User: The target is a nuclear transport factor 2 family protein from Sphingomonadales.

Target sequence: MSEATEVLADLYGAFAAGDGERLGALLGNTHWVEASGGPYGGTYRGFGEVAANVFGPIGNDVGDFSAKPDSIAPVGDDAALALGFYRGTTANGPIEIRFAHLAHVADGAIVRFEQFTDTHQWQQATAS

Starting binder: MDRDEEREREERADRNLEFLIELLRGIAADDDEEDKKATIRQLLKNMSPEQRRRIREYFSVNYDDDDSDFWREVVEALDAIDRRRRRR

Modelled complex:
Amino acid sequence: MSEATEVLADLYGAFAAGDGERLGALLGNTHWVEASGGPYGGTYRGFGEVAANVFGPIGNDVGDFSAKPDSIAPVGDDAALALGFYRGTTANGPIEIRFAHLAHVADGAIVRFEQFTDTHQWQQATAS
Amino acid sequence: MDRDEEREREERADRNLEFLIELLRGIAADDDEEDKKATIRQLLKNMSPEQRRRIREYFSVNYDDDDSDFWREVVEALDAIDRRRRRR
């Protein structure tokens, strides 16, 4: 397994464990692209912005939230692609939303992360 | 809703709260002092009023002298948000 696939796998593990210190180490210098048509869409720099604008709002909106890859494959020498599902329960019901995440890795950290997902399902799930 | 469903909902809310506290702790541990205060406030502003209330209650119950700077920053941010809401 490549370094990039291991680092991206580590992200999912740290998130599931609620390990803020590890998330901070992985994302300290990241460029994080959340799909622009979704409720948390934007480009965020560093762990603080990702936590405030993505992870926090998800924790507020989605109970028992998980992002679980069913596969992680290397992309070239320094990147990895994860395919999986977001799951959890919102005020509008349970979700099961497909994602692809492309991550570029350097020095054991994620320097770029891009989400591709069904923003229509996300908007429906989070509509008030 | 029966009592088993209510209990499960409360347990999920507790797990979500613990996750949010750890996000705040991770932000507070960041070396960039100027950005962490603004980031803590932004995270809290993005939460529902009920979630902010739960965060405040967490800190009153789990108060820890060894983490006094972290506790102060979170409470100050919550107070600032509450003051603005009262003036509306």
């Amino acid at each position: 397994m490549s370094e990039a696939t291991e680092v991206l796998a580590d992200l999912y593990g740290a998130f599931a464990a609620g390990d803020g210190e590890r998330l901070g180490a992985l994302l300290g210098n990241t460029h994080w692209v959340e799909a622009s048509g979704g409720p948390y869409g934007g480009t965020y720099r560093g762990f603080g912005e990702v936590a405030a604008n993505v992870f926090g709002p998800i924790g507020n909106d989605v109970g028992d939230f998980s992002a679980k890859p069913d596969s992680i494959a290397p992309v070239g020498d320094d990147a990895a692609l994860a395919l999986g599902f977001y799951r959890g329960t919102t005020a509008n019901g349970p979700i099961e939303i497909r994602f692809a995440h492309l991550a570029h890795v350097a020095d054991g950290a994620i320097v770029r992360f891009e989400q591709f997902t069904d923003t229509h399902q996300w908007q429906q799930a989070t509509a008030s | 809703m029966d009592r088993d469903e209510e209990r499960e909902r409360e347990e999920r809310a507790d797990r979500n709260l613990e996750f949010l506290i750890e996000l705040l702790r991770g932000i507070a541990a960041d070396d960039d002092e100027e950005d962490k205060k603004a980031t803590i406030r932004q995270l809290l502003k993005n939460m529902s009023p009920e979630q902010r209330r739960r965060i405040r209650e967490y800190f009153s119950v789990n108060y820890d002298d060894d983490d006094s700077d972290f506790w102060r920053e979170v409470v100050e941010a919550l107070d600032a948000i509450d003051r603005r809401r009262r003036r509306r």

Reply: All the structures and binding outcomes here come from computation, not from measurement.

User: The first step is N46→R, in the binder's second helix. N46 hydrogen-bonds to the backbone of target A52 and rests against P57. Would this be expected to raise or lower binding?

Reply: Lower it sharply, most likely. Arginine keeps the P57 contact but bonds to target N53 instead of A52. It is probably too long to reproduce asparagine's close backbone bond. The starting design remains the current lead.

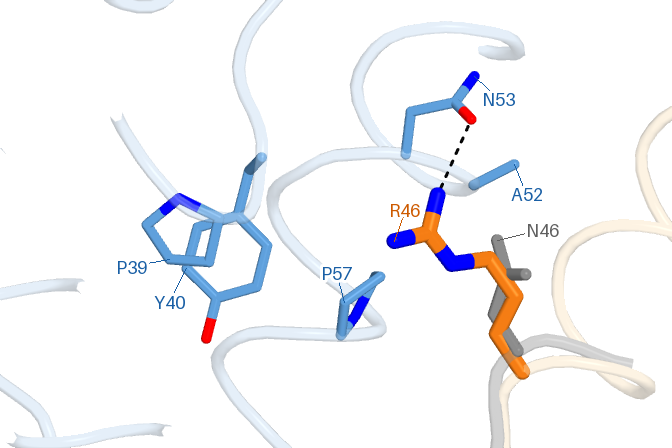
N46→R near target A52, N53 and P57, with the old side chain gray, the new one orange and target residues blue. Only one of the repeated predictions is pictured each time, with dashes for its possible hydrogen bonds; the discussion ignores those that don't recur across predictions.

User: Binder L23, in the first helix, packs against target F47, A51 and F55, while binder Q42, in the second, touches A52. How do L23→V and Q42→A together affect recognition?

Reply: Predicted recognition suffers badly, and no reliable bound structure emerges. Shortening both side chains may leave the interface underfilled, though their effects can't be separated.

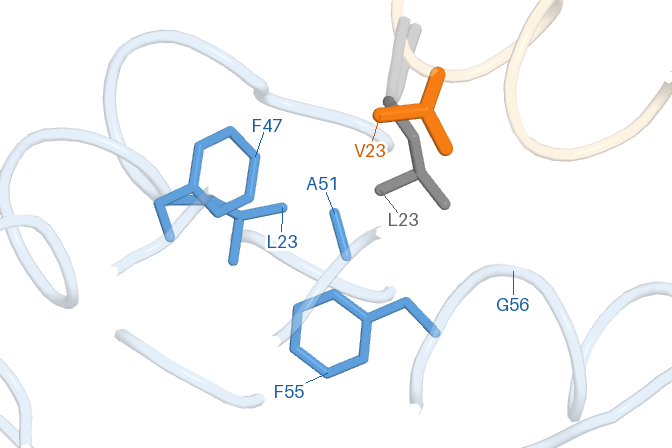
L23→V beside target F47, A51 and F55.

User: Should Q42→T alone, at that contact with target A52, bind worse than the current lead?

Reply: Yes, it is predicted to bind worse. Threonine still touches A52, so the contacts don't explain the drop.

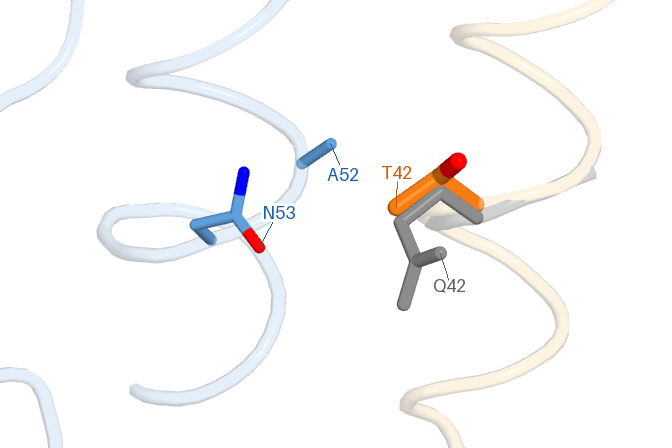
Q42→T beside target A52 and N53.

User: Is L23→H better, worse or the same, given leucine's packing on target F47, A51 and F55?

Reply: Far worse in the prediction, with no dependable placement of the binder. This greasy patch presumably favors leucine's shape and nonpolar surface over a polar ring.

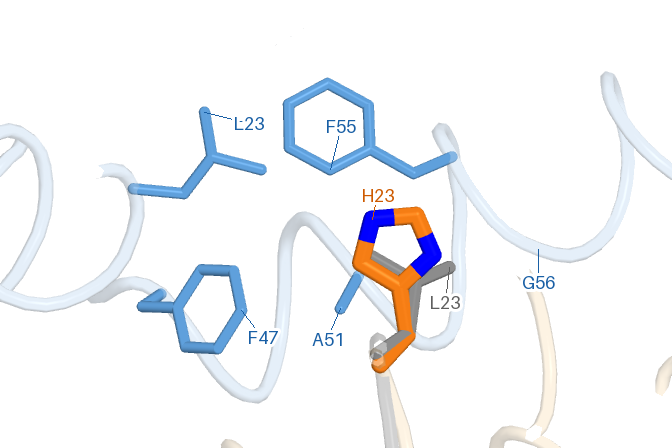
L23→H beside target F47, A51 and F55.

User: Binder F19, in the first helix, lies against target F15, G18 and F55. Binder S48, in a loop, hydrogen-bonds to target N60 through its backbone and side chain. What do F19→Q and S48→V do to affinity?

Reply: They greatly reduce predicted affinity, leaving the binder's position uncertain. Losing either the aromatic ring or serine's hydroxyl could be responsible.

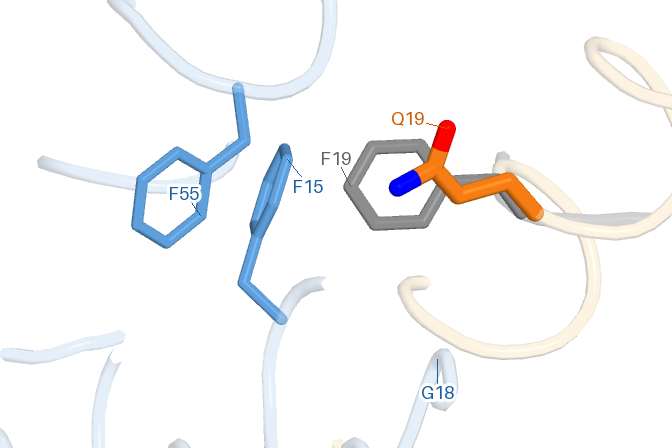
F19→Q beside target F15, G18 and F55.

User: Binder E22, in the first helix, only grazes target G18 and G20. Does E22→H weaken or strengthen binding?

Reply: Neither; predicted binding is steady. Histidine settles against G18, and binder F19 gains contact with target G59, apparently to little effect. The change isn't kept.

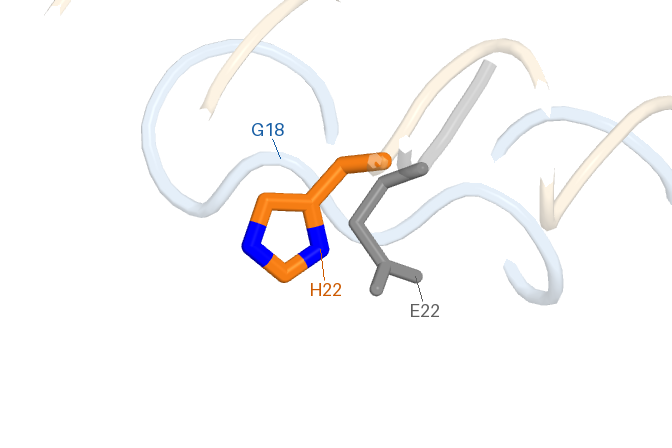
E22→H beside target G18.

User: Binder L43, in the second helix, sits on target A51 and A52. Would L43→F be expected to raise or lower binding?

Reply: Raise it, most likely. Phenylalanine keeps those contacts and extends to target G56, while binder L20 picks up target G59. Alanine and glycine leave a shallow surface that a broad ring probably covers better. This becomes the current lead.

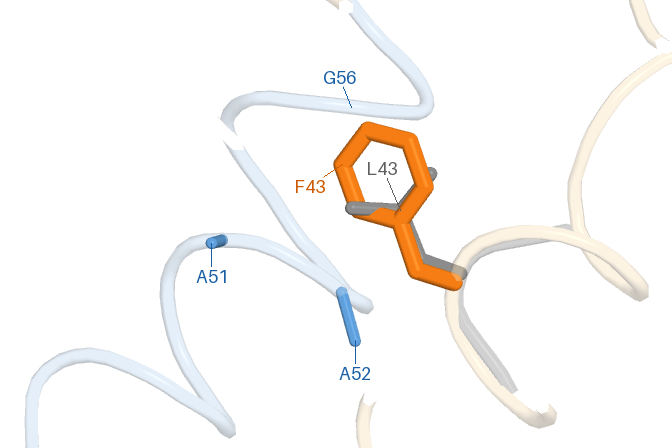
L43→F beside target A51, A52 and G56.

User: In this lead, binder E22 touches target G18, and binder F43 covers A51, A52 and G56. How do E22→K and F43→N affect recognition?

Reply: Modelled recognition suffers greatly. Lysine still touches G18, but asparagine reaches only A52. Binder F19 also loses target F55, binder M47 loses G56, and binder N16 loses a bond to the V62 backbone. I suspect the small polar residue at 43, although lysine may contribute.

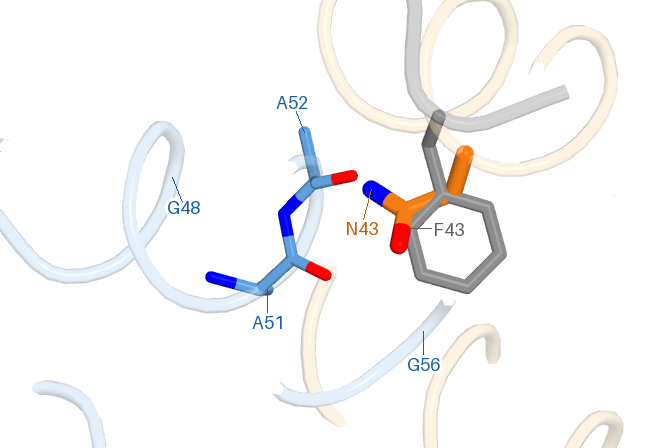
F43→N beside target A51, A52 and G56.

User: Next are E22→G, at the contact with target G18, and T39→Y, where threonine in the second helix touches target G48. Should this variant bind worse than the current lead?

Reply: No, it is predicted to bind better. Tyrosine spans target G48 and E49, while glycine hardly meets the target. New hydrogen bonds join binder N16 to the target D64 backbone and binder Q42 to target N53. Tyrosine's wider coverage is a plausible cause, but neither change is tested alone. Both enter the current lead.

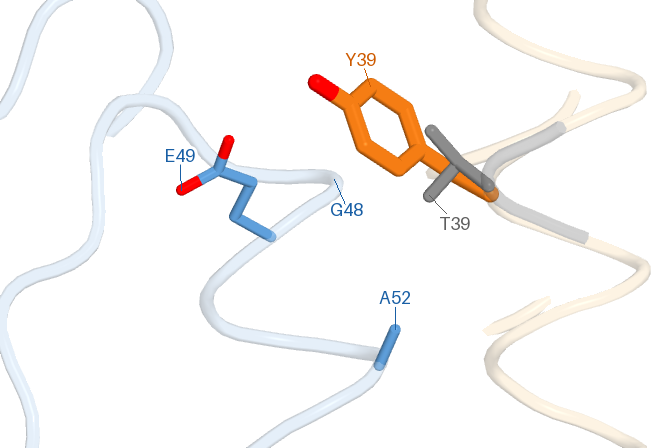
T39→Y beside target G48, E49 and A52.

User: Binder R84, in the fourth helix, makes no lasting target contact. Is R84→A better, worse or the same?

Reply: The same, by prediction. Alanine makes no stable contact either, as expected away from the interface. The lead stands.

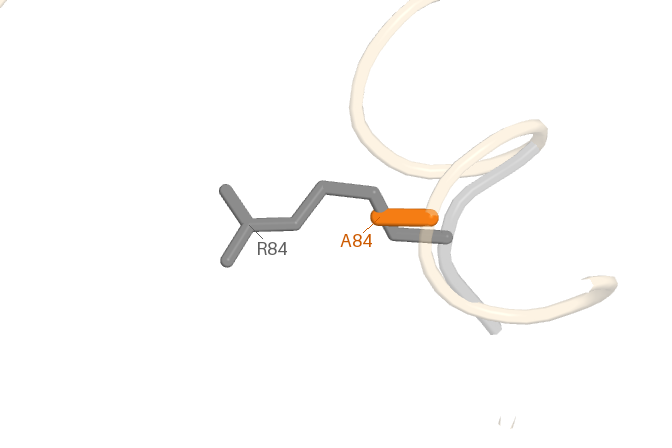
R84→A, with no target residue near enough to draw.

User: What does F43→L do to affinity, undoing the change that put a ring over target A51, A52 and G56?

Reply: It reduces predicted affinity. Leucine holds only A52, binder L20 loses target G59, and binder N16 loses its backbone partners at target V62 and D64. The ring seems to help seat the neighboring helix too.

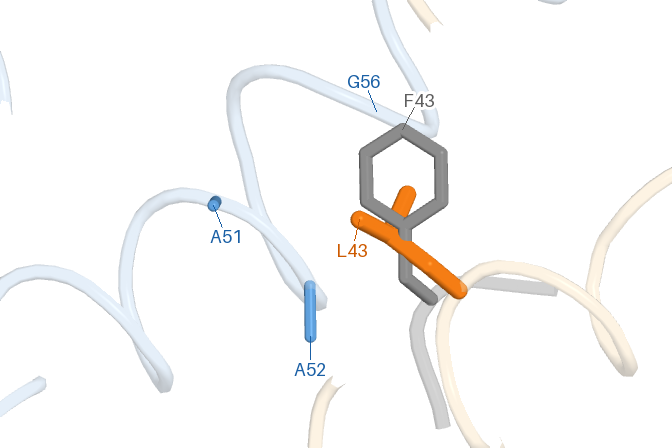
F43→L beside target A51, A52 and G56.

User: Binder F19 now touches target F15, G18, F55 and G59. Binder G26, further along that helix, skims G20, E21 and F47. Do F19→K and G26→K weaken or strengthen binding?

Reply: They weaken it in the prediction. K26 packs against those same neighbors and forms a salt bridge with target E21, while binder R12 forms one with D64. However, K19 trades the ring's packing for a bond to the target A16 backbone, and binder N16 lets go of V62 and D64. The losses probably outweigh the new charge pairs, though K26 alone is untested.

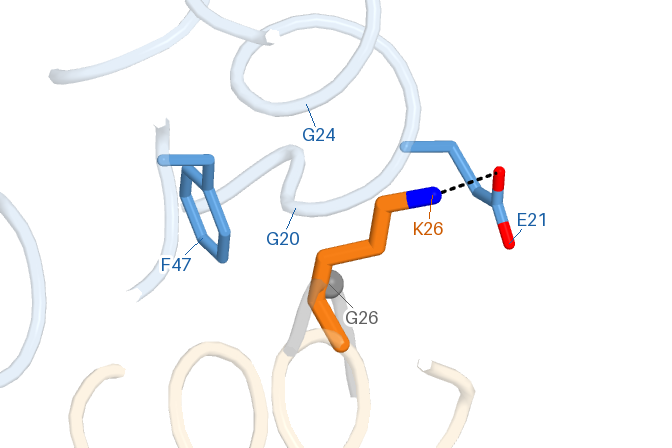
G26→K beside target G20, E21 and F47.

User: Binder A29, in the first helix, touches target E21, and binder Q51, in the third, brushes G59 and N60. Would A29→E with Q51→M be expected to raise or lower binding?

Reply: Neither, most likely. E29 still touches E21, now bringing like charges together, and methionine stays peripheral. Water may soften the repulsion at this edge. The lead is unchanged.

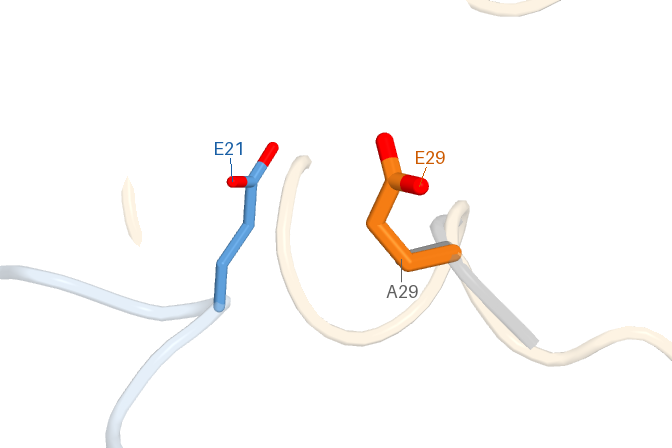
A29→E beside target E21.

User: Binder N16, in the first helix, hydrogen-bonds to the backbone of target G59, V62 and D64. How does N16→Q affect recognition?

Reply: Predicted recognition looks essentially the same. The longer amide bonds to the backbone of G59 and N60 instead. Binder R12 gains a salt bridge with target D64, while binder Q42 loses its bond to N53. These shifts may balance out, and N16 stays.

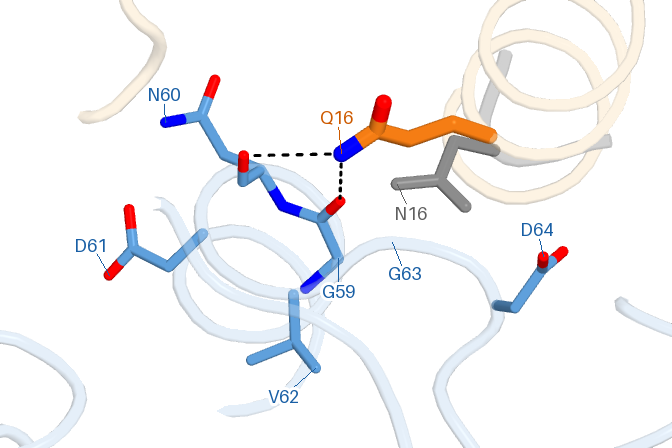
N16→Q beside target G59, N60, V62 and D64.

User: Binder Q42 now touches target A52 and bonds to N53, whereas binder R83, in the fourth helix, has no stable contact. Should Q42→T with R83→E bind worse than the current lead?

Reply: No, it is expected to bind about the same, and the lead stands. Threonine keeps A52 but drops the N53 bond, and E83 stays clear of the target. Q42→T was unfavorable earlier, so its effect may depend on the other changes present.

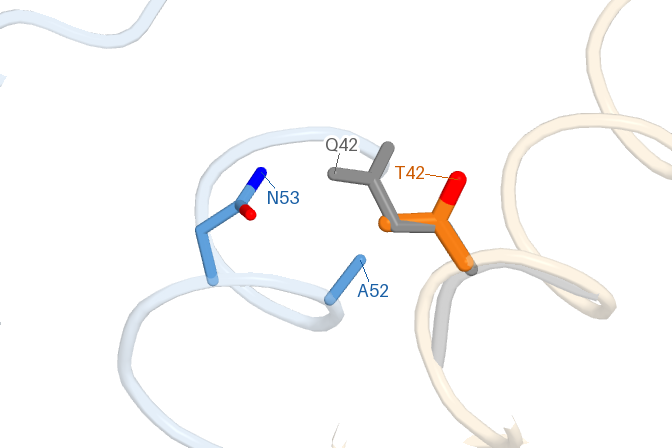
Q42→T beside target A52 and N53.

User: Binder R12, in the first helix, rests on target D64, and binder F43 covers A51, A52 and G56. Is R12→V with F43→L better, worse or the same?

Reply: Worse, by prediction. Valine touches target G63 and D64, but leucine scarcely reaches its patch. Binder L20 loses target G59, binder M47 loses G56, and binder N46 swaps its A52 bond for one to N60. F43→L was already unfavorable alone, so valine's own effect is unclear.

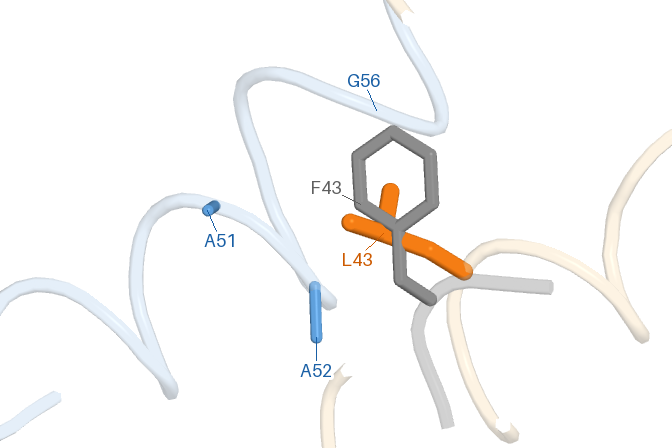
F43→L beside target A51, A52 and G56.

User: Which design is best overall, and what does this target want?

Reply: The best carries E22→G, T39→Y and L43→F. It is predicted to bind far better than the start, with a confidently modelled interface.

Final binder: MDRDEEREREERADRNLEFLIGLLRGIAADDDEEDKKAYIRQFLKNMSPEQRRRIREYFSVNYDDDDSDFWREVVEALDAIDRRRRRR

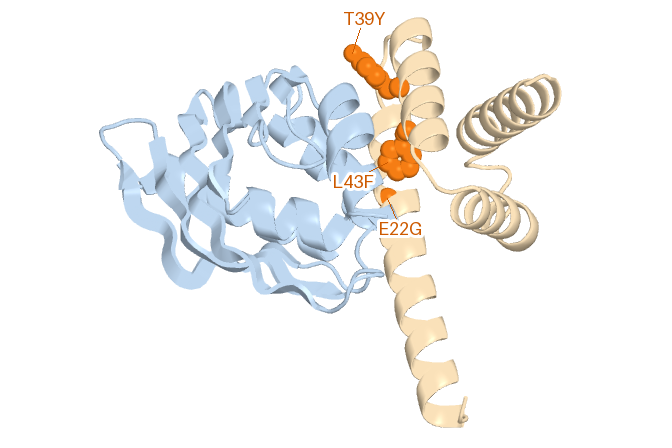
The whole final complex, with the target pale blue, the binder pale orange and the changed side chains as orange spheres.

The predictions favor broad nonpolar side chains on the target's glycine- and alanine-rich surface and nearby phenylalanines. The clearest preference is binder F43 over target A51, A52 and G56. Binder L23 on target F47 and F55, and binder F19 on F15 and F55, also appear central. Binder Y39 over target G48 and E49 is favored, at least together with G22.

Around this core, the predictions favor asparagine at binder 46 and accept either asparagine or glutamine at 16, each bonding to target backbone. The best design also keeps binder S48 bonded to target N60 and binder R15 paired with D64, though neither is tested alone. Binder positions 22, 29, 51, 83 and 84 look more tolerant.

The predictions argue against arginine at binder 46, histidine at 23 and leucine at 43. More tentatively, since those changes came in pairs, they disfavor smaller or polar replacements at 19, 23 and 43, even when a salt bridge is gained elsewhere.